# Interface chemistry of a nanobody designed against a LuxR family regulator

The target was a LuxR family transcriptional regulator from Actinomycetes, possibly a single domain of it. Its site combined several strands with their neighbouring loops.

Target sequence: MSTEHAAQRQAVRLADHAAELLDEARQAPARRAARTLIGGSAQRVTMIALAGSSELSEHLSPAAASLQLISGEAVLVAGDREWQLDAGTLIAIPHQRHSLRAVTDTVVLLTVSVD

Starting nanobody (VHH): QVQLQESGGGLVQPGGSLRLSCAASGFTFSEYDMYWVRQAPEKGLEWVSTILKSGNDTYYKDSVKGRFTVSRDNAKNTLYLQMNSLKPEDAAQYYCAKIDDFDWYDPYYSDSRGQGTQVTVSS

The two are predicted to dock like this:
């Protein structure tokens, strides 16, 4: 028997999750929705959808994290700095408190080292 | 210390019904919006339903609209989820949680989350 067929890869299809999460965000009272796509003791990958004009409130910086903007436009804010982000952008999360403001319907992918 | 305890899960056939309960203590239940999340094997937590503190405003994931009804009894500090027309894809561990500050890096995490209650749907 083939281990290749028994180990059918469960790769995550980001576009499918993004569409589902945007629909949930538009209907949820907080206008956001999230799903952890990859979990584990060392790494977590989380997708977050924001309906336009909504935001992620200020958060402490984890030891190491990155934000990939999957679709839409958003502004990352840390202290007196801002970064305008659009689809295809990847940025290391600054080592300070940060927030995110969705300009349009937005989907981001966060990768974090779990200590 | 906030405590949430889920109950009411079980094994049902497709099309069956279950009613989940969430007993809350350690906080003023009536002042918080509450939500249900679920986790299927090898998947992350996913949002199912939200009910605002008044009990009058409810929200549902599209795949459960018309089948699930969230409710609360603020006098009894209890949250409910009536699940009708259950499908195999609804099988999961179900958790309740109070809405707090959103954690970017561990969404729907709550240190007060109970052990959950298992819903199994078998044909």
């Amino acid at each position: 028997m083939s281990t290749e067929h028994a180990a059918q890869r469960q790769a995550v299809r980001l576009a499918d999750h993004a569409a589902e999460l945007l629909d949930e965000a538009r209907q949820a009272p907080a206008r956001r929705a999230a799903r952890t796509l990859i979990g584990g003791s060392a790494q977590r990958v989380t997708m977050i959808a924001l309906a336009g004009s909504s935001e992620l409130s200020e958060h402490l910086s984890p030891a190491a994290a990155s934000l990939q903007l999957i679709s839409g436009e958003a502004v990352l804010v840390a202290g007196d700095r801002e970064w305008q982000l659009d689809a295809g952008t990847l940025i290391a999360i600054p080592h300070q408190r940060h927030s995110l403001r969705a300009v349009t319907d937005t989907v981001v992918l966060l990768t974090v080292s779990v200590d | 210390q906030v405590q949430l305890q889920e109950s009411g899960g079980g094994l049902v056939q497709p099309g069956g019904s279950l009613r989940l309960s969430c007993a809350a203590s350690g906080f003023t239940f009536s002042e918080y919006d509450m939500y249900w999340v679920r986790q299927a094997p090898e998947k992350g937590l996913e949002w199912v339903s939200t009910i605002l503190k008044s009990g009058n405003d409810t929200y549902y994931k599209d795949s459960v609209k018309g089948r699930f009804t969230v409710s609360r009894d603020n006098a009894k500090n209890t949250l409910y989820l009536q699940m009708n027309s259950l499908k195999p894809e609804d099988a999961a561990q179900y958790y309740c949680a109070k809405i707090d500050d959103f954690d970017w890096y561990d969404p729907y995490y709550s240190d007060s989350r109970g052990q959950g209650t298992q819903v199994t749907v078998s044909s």

Residues are numbered sequentially along each chain, not by an antibody scheme. All structures and binding outcomes were computed predictions, and none was measured.

At the outset, the binder's CDR3 lay across a largely nonpolar target surface containing H59 and H98 and bordered by R32 and R44. CDR2 and the framework met the target between E24 and P29. Each candidate was made from the current lead, initially the starting nanobody, and compared with it.

## The aromatic stretch of CDR3 and its flanks

For this binder, L52V+W104H+Y108V was predicted to hinder binding severely. The binder's W104 had rested against target L56, H59, H98, S99, L100 and L110 and hydrogen-bonded to the S57 backbone. Its Y108 had bonded to the backbone of target A34, while L52 had no steady partner. The candidate could not be placed reliably. Losing the broad indole ring was a plausible cause, though it was not tested alone.

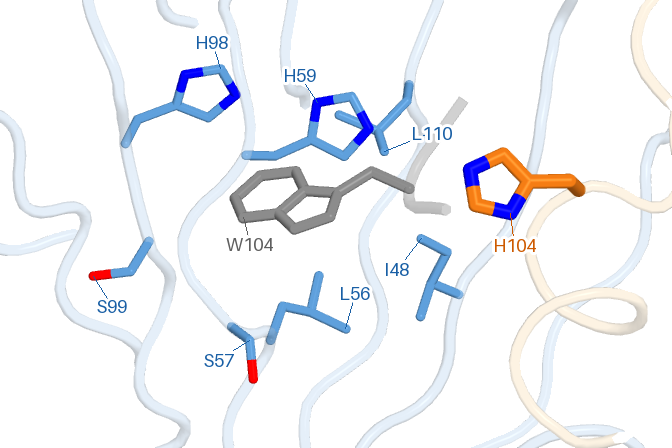
W104H laid onto the earlier pose near target L56, H59 and H98, with the old side chain gray, the new one orange and target residues blue. Here and below, any dashes link polar atoms that lie close in one sampled model; the text follows the consensus of the predictions, so the two can differ.

With F102Y, the prediction was that the binder might well bind far less avidly. The CDR3 phenylalanine had nestled among target R32, A34, I48 and L56, and the tyrosine variant found no dependable pose. In this arrangement, the mostly nonpolar site may have had no room or partner for a hydroxyl.

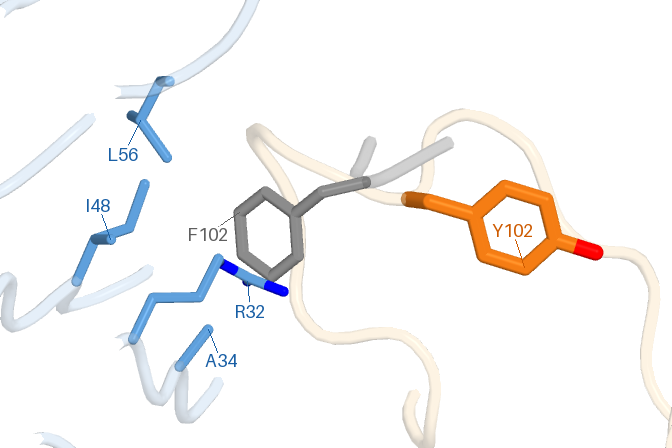
F102Y beside target R32, A34, I48 and L56.

The sequence containing Y59M+Y105F+D106E was modelled to bind much more loosely. The binder's Y105 had contacted target H59, P62, A65, L110 and V112 and hydrogen-bonded to H98, a bond that phenylalanine cannot make. Its D106 had formed a salt bridge with target R44, and Y59 in CDR2 had touched P29. No clear pose emerged, and the three effects could not be separated.

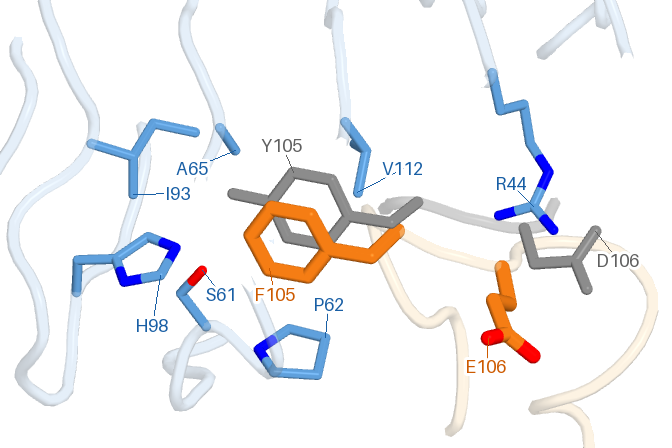
Y105F and D106E with target R44, P62, H98 and V112.

Predicted binding after D101Y+D106T+P107Q was improved, and this candidate became the current lead. In CDR3, Y101 gained a hydrogen bond to target H59 where aspartate had made no steady contact. T106 gave up the salt bridge to target R44, and Q107 kept proline's contacts with A34 and T46. The pose also shifted: binder Y35 replaced Y59 against target P29, while binder T50 bonded to the P29 backbone and met R31. Framework E46 no longer sat near the like charge of target E24. Together, these changes may have outweighed the lost salt bridge.

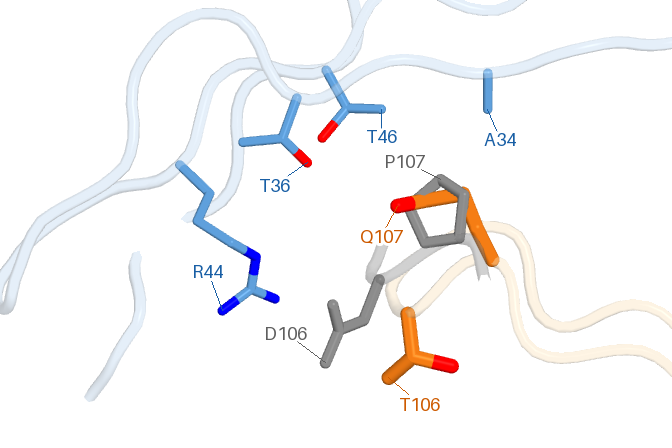
P107Q and D106T with target A34, R44 and T46.

Mutant F102Y, made this time from the new lead, showed enhanced computed binding and was carried forward. The binder's ring touched target R32 and L56 both before and after, so the contacts did not explain the gain. It had, however, already drawn away from target A34 and I48, perhaps leaving space for the hydroxyl that the starting design had not tolerated.

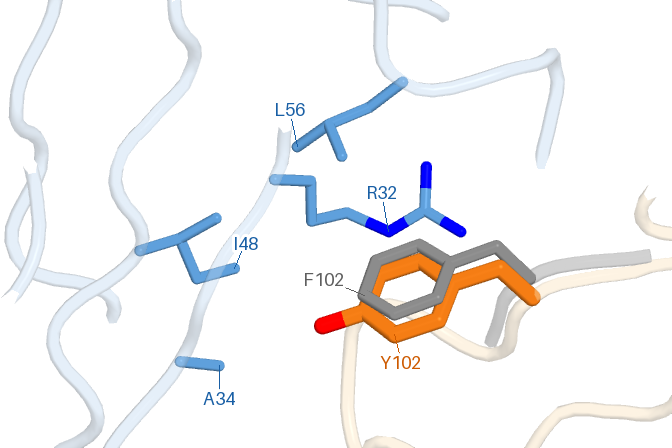
F102Y among target R32, A34, I48 and L56.

For this binder, S54D+D57N+Y109Q was predicted to help binding, and all three substitutions entered the current lead. Q109 in CDR3 formed a hydrogen bond with target R32, whereas tyrosine had held no steady contact. In CDR2, position 54 remained free and position 57 still only grazed target S53. An amide is a suitable acceptor for arginine, but the new bond could not be given sole credit.

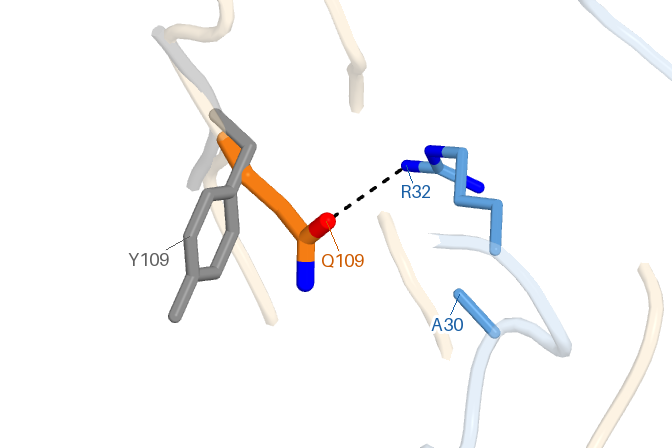
Y109Q near target A30 and R32.

## The contacts around target H59 and P29

With D103N, the modelled binder might well bind far less avidly. D103 in CDR3 had lain against target H59 and hydrogen-bonded to it, and the variant had no reliable placement. Because asparagine is nearly the same size, the result suggested a need for the charged carboxylate.

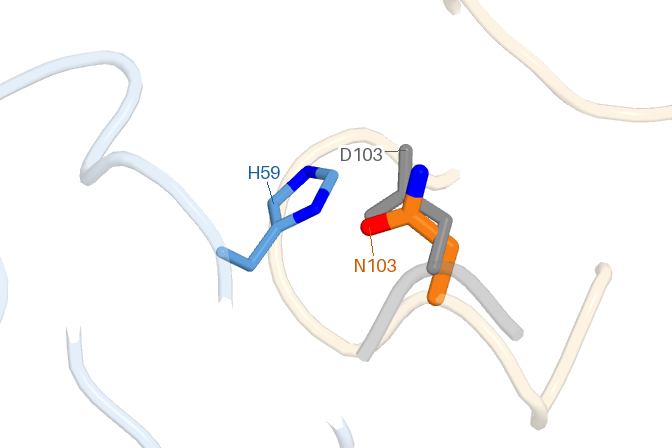
D103N beside target H59.

The sequence containing Y35L+T50Q+Y105M was computed to bind much more loosely, with no trustworthy pose. It altered two patches at once. The binder's Y35 in CDR1 and T50 in CDR2 had held target P29, while Y105 had bonded to target H98 amid P62, L110 and V112. Methionine offers neither ring nor hydroxyl, but disruption at either patch could have been responsible.

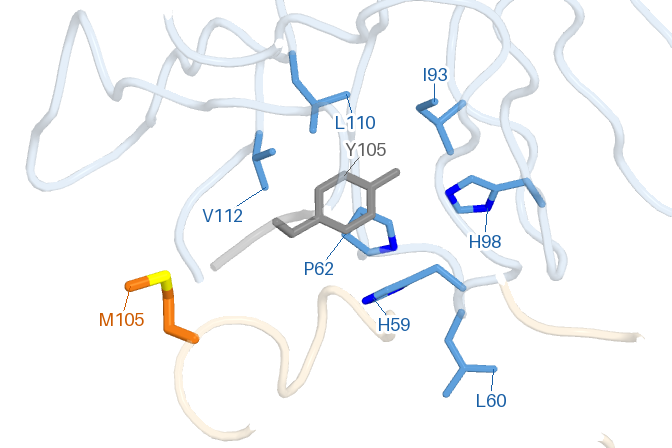
Y105M laid onto the earlier pose, with target P62, H98, L110 and V112.

Predicted binding after D103Q was sharply reduced. The binder again lacked a convincing pose once the aspartate facing target H59 was gone. A longer neutral amide thus failed as the shorter one had, supporting the inference that the charge mattered.

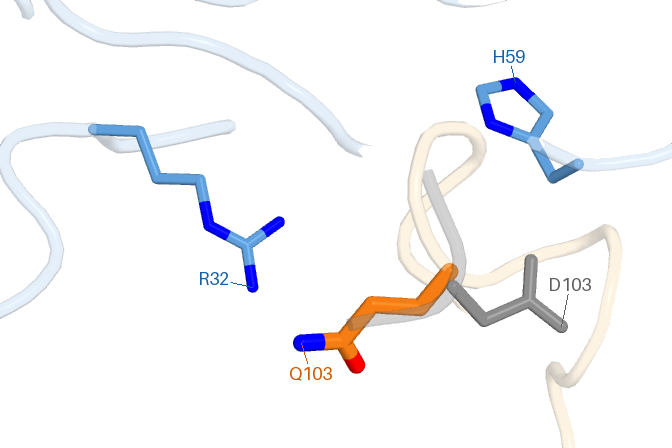
D103Q with target R32 and H59.

Mutant Y101H+Y102F+Q107P showed greatly diminished binding in the prediction. The binder's H101 lost the hydrogen bond to target H59, although F102 regained target A34 and I48 and P107 regained T46. The pose shifted, restoring the original salt bridge from framework K61 to target E24 but losing the hold of binder Y35, W47 and T50 on P29. Broader nonpolar contact in CDR3 apparently did not compensate.

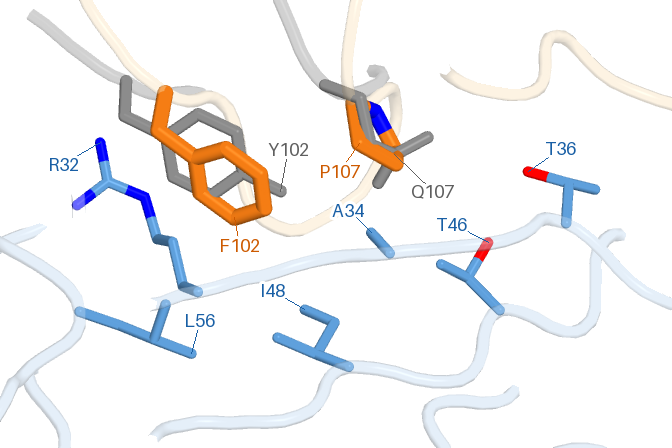
Y102F and Q107P with target R32, A34, T46, I48 and L56.

## CDR2 and the facing target loops

For this binder, K53D+N57D+Y105R was expected to hinder binding severely, and its placement was uncertain. In the current lead, K53 formed a salt bridge with target E55, and N57 lightly brushed S53. Aspartate at 53 would face a like charge, while arginine at 105 would bring a charge near target L110 and V112. Either could have been costly.

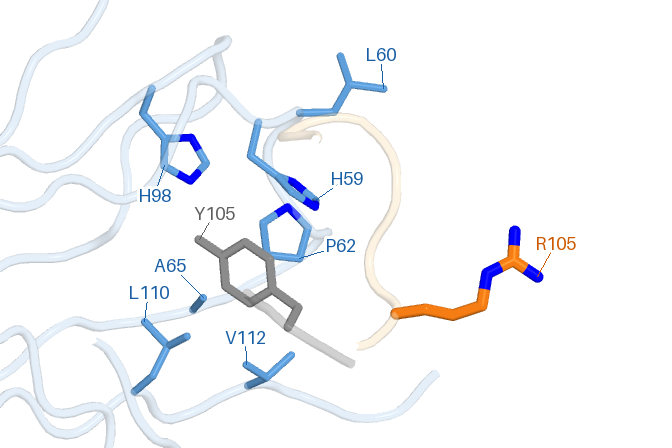
Y105R laid onto the earlier pose, with target H59, H98, L110 and V112.

With K53R, the modelled binder might well bind much as before, and the lead kept its lysine. Arginine preserved the salt bridge to target E55, although binder L52 lost contact with S53. Either positive side chain appeared adequate.

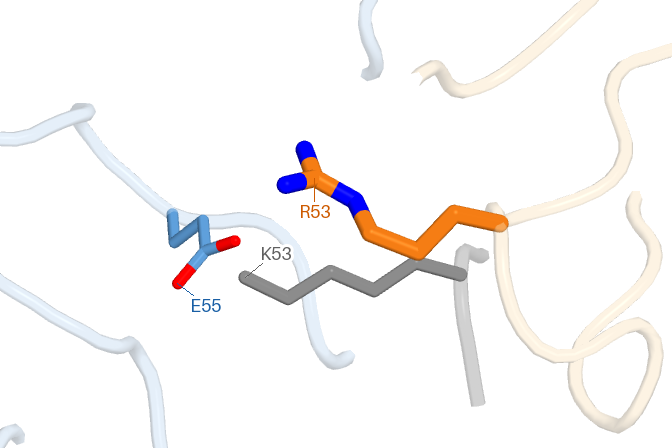
K53R beside target E55.

The sequence containing K53T+Y59N+D103K was predicted to bind much more loosely and yielded no credible pose. It removed the positive partner of target E55 and the ring lying against R31, and it reversed the charge facing H59. The earlier single substitutions made binder position 103 a likely contributor, without excluding the others.

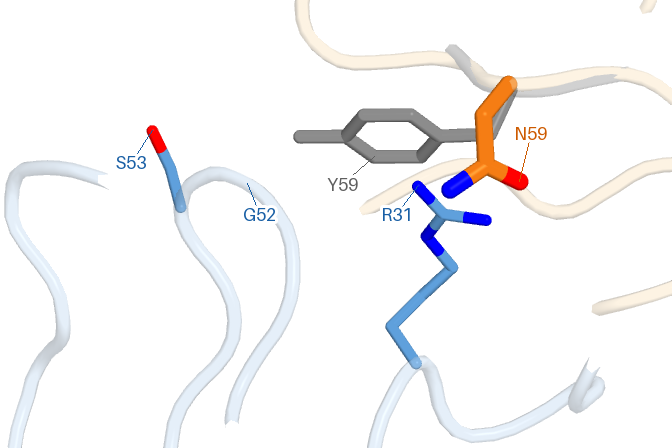
Y59N laid onto the earlier pose, with target R31, G52 and S53.

Computed binding after T50A was sharply reduced. The binder's threonine had hydrogen-bonded to the backbone of target P29 and rested against R31, whereas alanine scarcely reached either. This single substitution pointed to the small hydroxyl-bearing side chain as an anchor for CDR2.

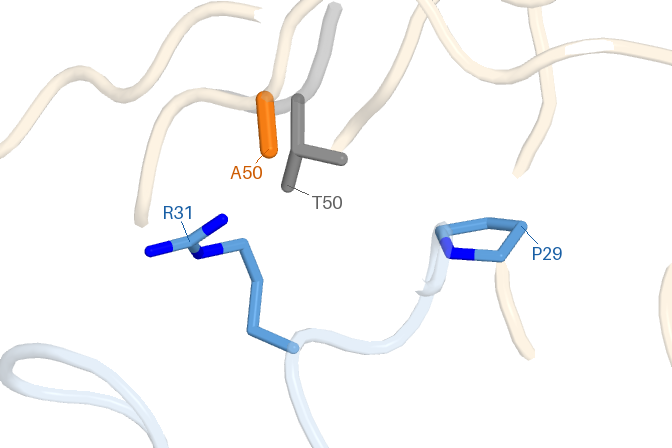
T50A with target P29 and R31.

Mutant L52T+N56R+Y102F roughly preserved predicted binding and was not adopted. The binder's T52 lost leucine's contact with target S53, position 56 remained unengaged, and F102 touched target R32 and L56 as tyrosine had. The hydroxyl at 102 therefore seemed dispensable here, though the accompanying substitutions could have masked a cost.

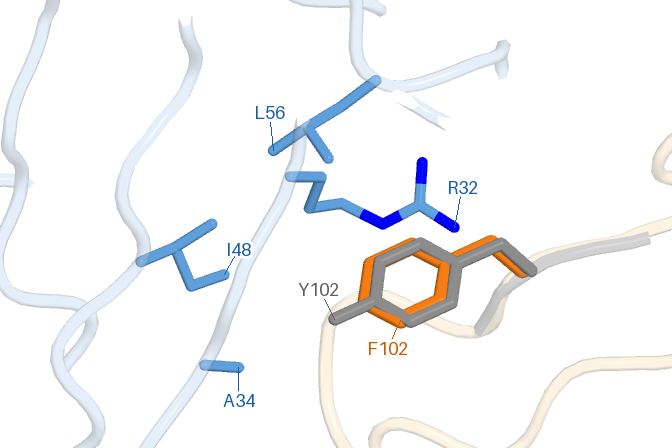
Y102F among target R32, A34, I48 and L56.

For this binder, Y59M+D103N+Q109W was predicted to hinder binding severely. In a shifted pose, binder position 59 moved from target R31 to G52 and S53. N103 still touched target H59 but lacked the hydrogen bond, and W109 exchanged the bond to target R32 for contact with A30. The binder also lost its T50 hydrogen bond and K53 salt bridge, suggesting that the new packing was a poor replacement for polar pairing.

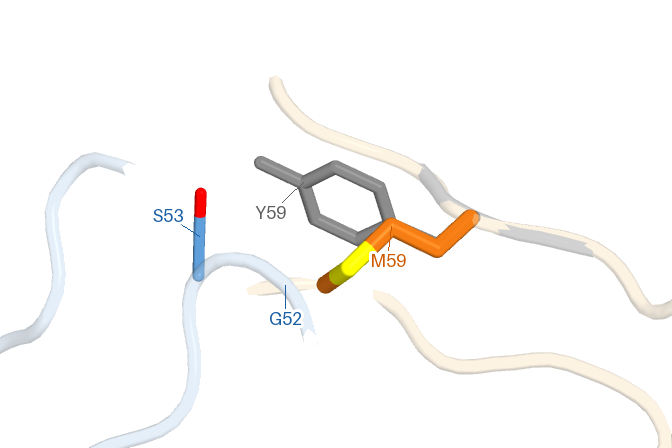
Y59M near target G52 and S53, with the old binder laid onto the new pose.

## The interface as a whole

The best design carried S54D+D57N+D101Y+F102Y+D106T+P107Q+Y109Q. It was predicted to bind far better than the starting nanobody, with moderate confidence in the modelled interface.

Final sequence: QVQLQESGGGLVQPGGSLRLSCAASGFTFSEYDMYWVRQAPEKGLEWVSTILKDGNNTYYKDSVKGRFTVSRDNAKNTLYLQMNSLKPEDAAQYYCAKIDYYDWYTQYQSDSRGQGTQVTVSS

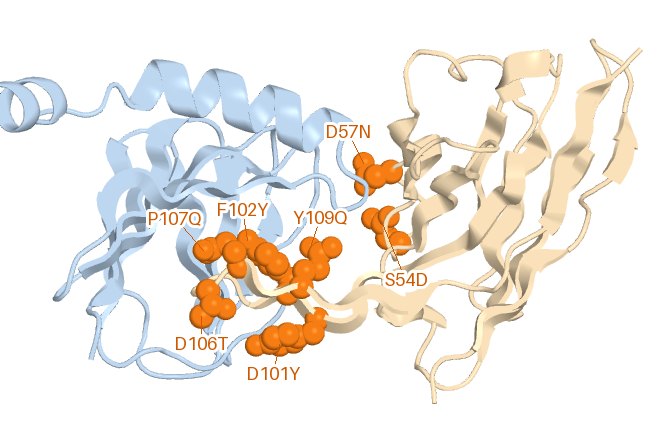
The final complex, with the target pale blue, the binder pale orange and side chains that differ from the start as orange spheres.

The predictions favored a binder that held both the surface around target H59 and the loop around P29. The clearest preferences were for aspartate at binder position 103, facing H59, and threonine at 50, bonded to the P29 backbone. The binder's large aromatics W104 and Y105 made the broadest contacts, although they were replaced only alongside other substitutions. The favored design also had hydrogen-bonding side chains at 101 and 109, for target H59 and R32, and a positive residue at 53 for E55. Position 102 carried an aromatic ring, with the choice of tyrosine or phenylalanine apparently depending on the pose, while the salt bridges to target R44 and E24 were expendable. The predictions argued against neutralizing binder D103 or trimming T50 and, less directly, against shrinking W104, replacing Y105 or removing the positive charge at 53.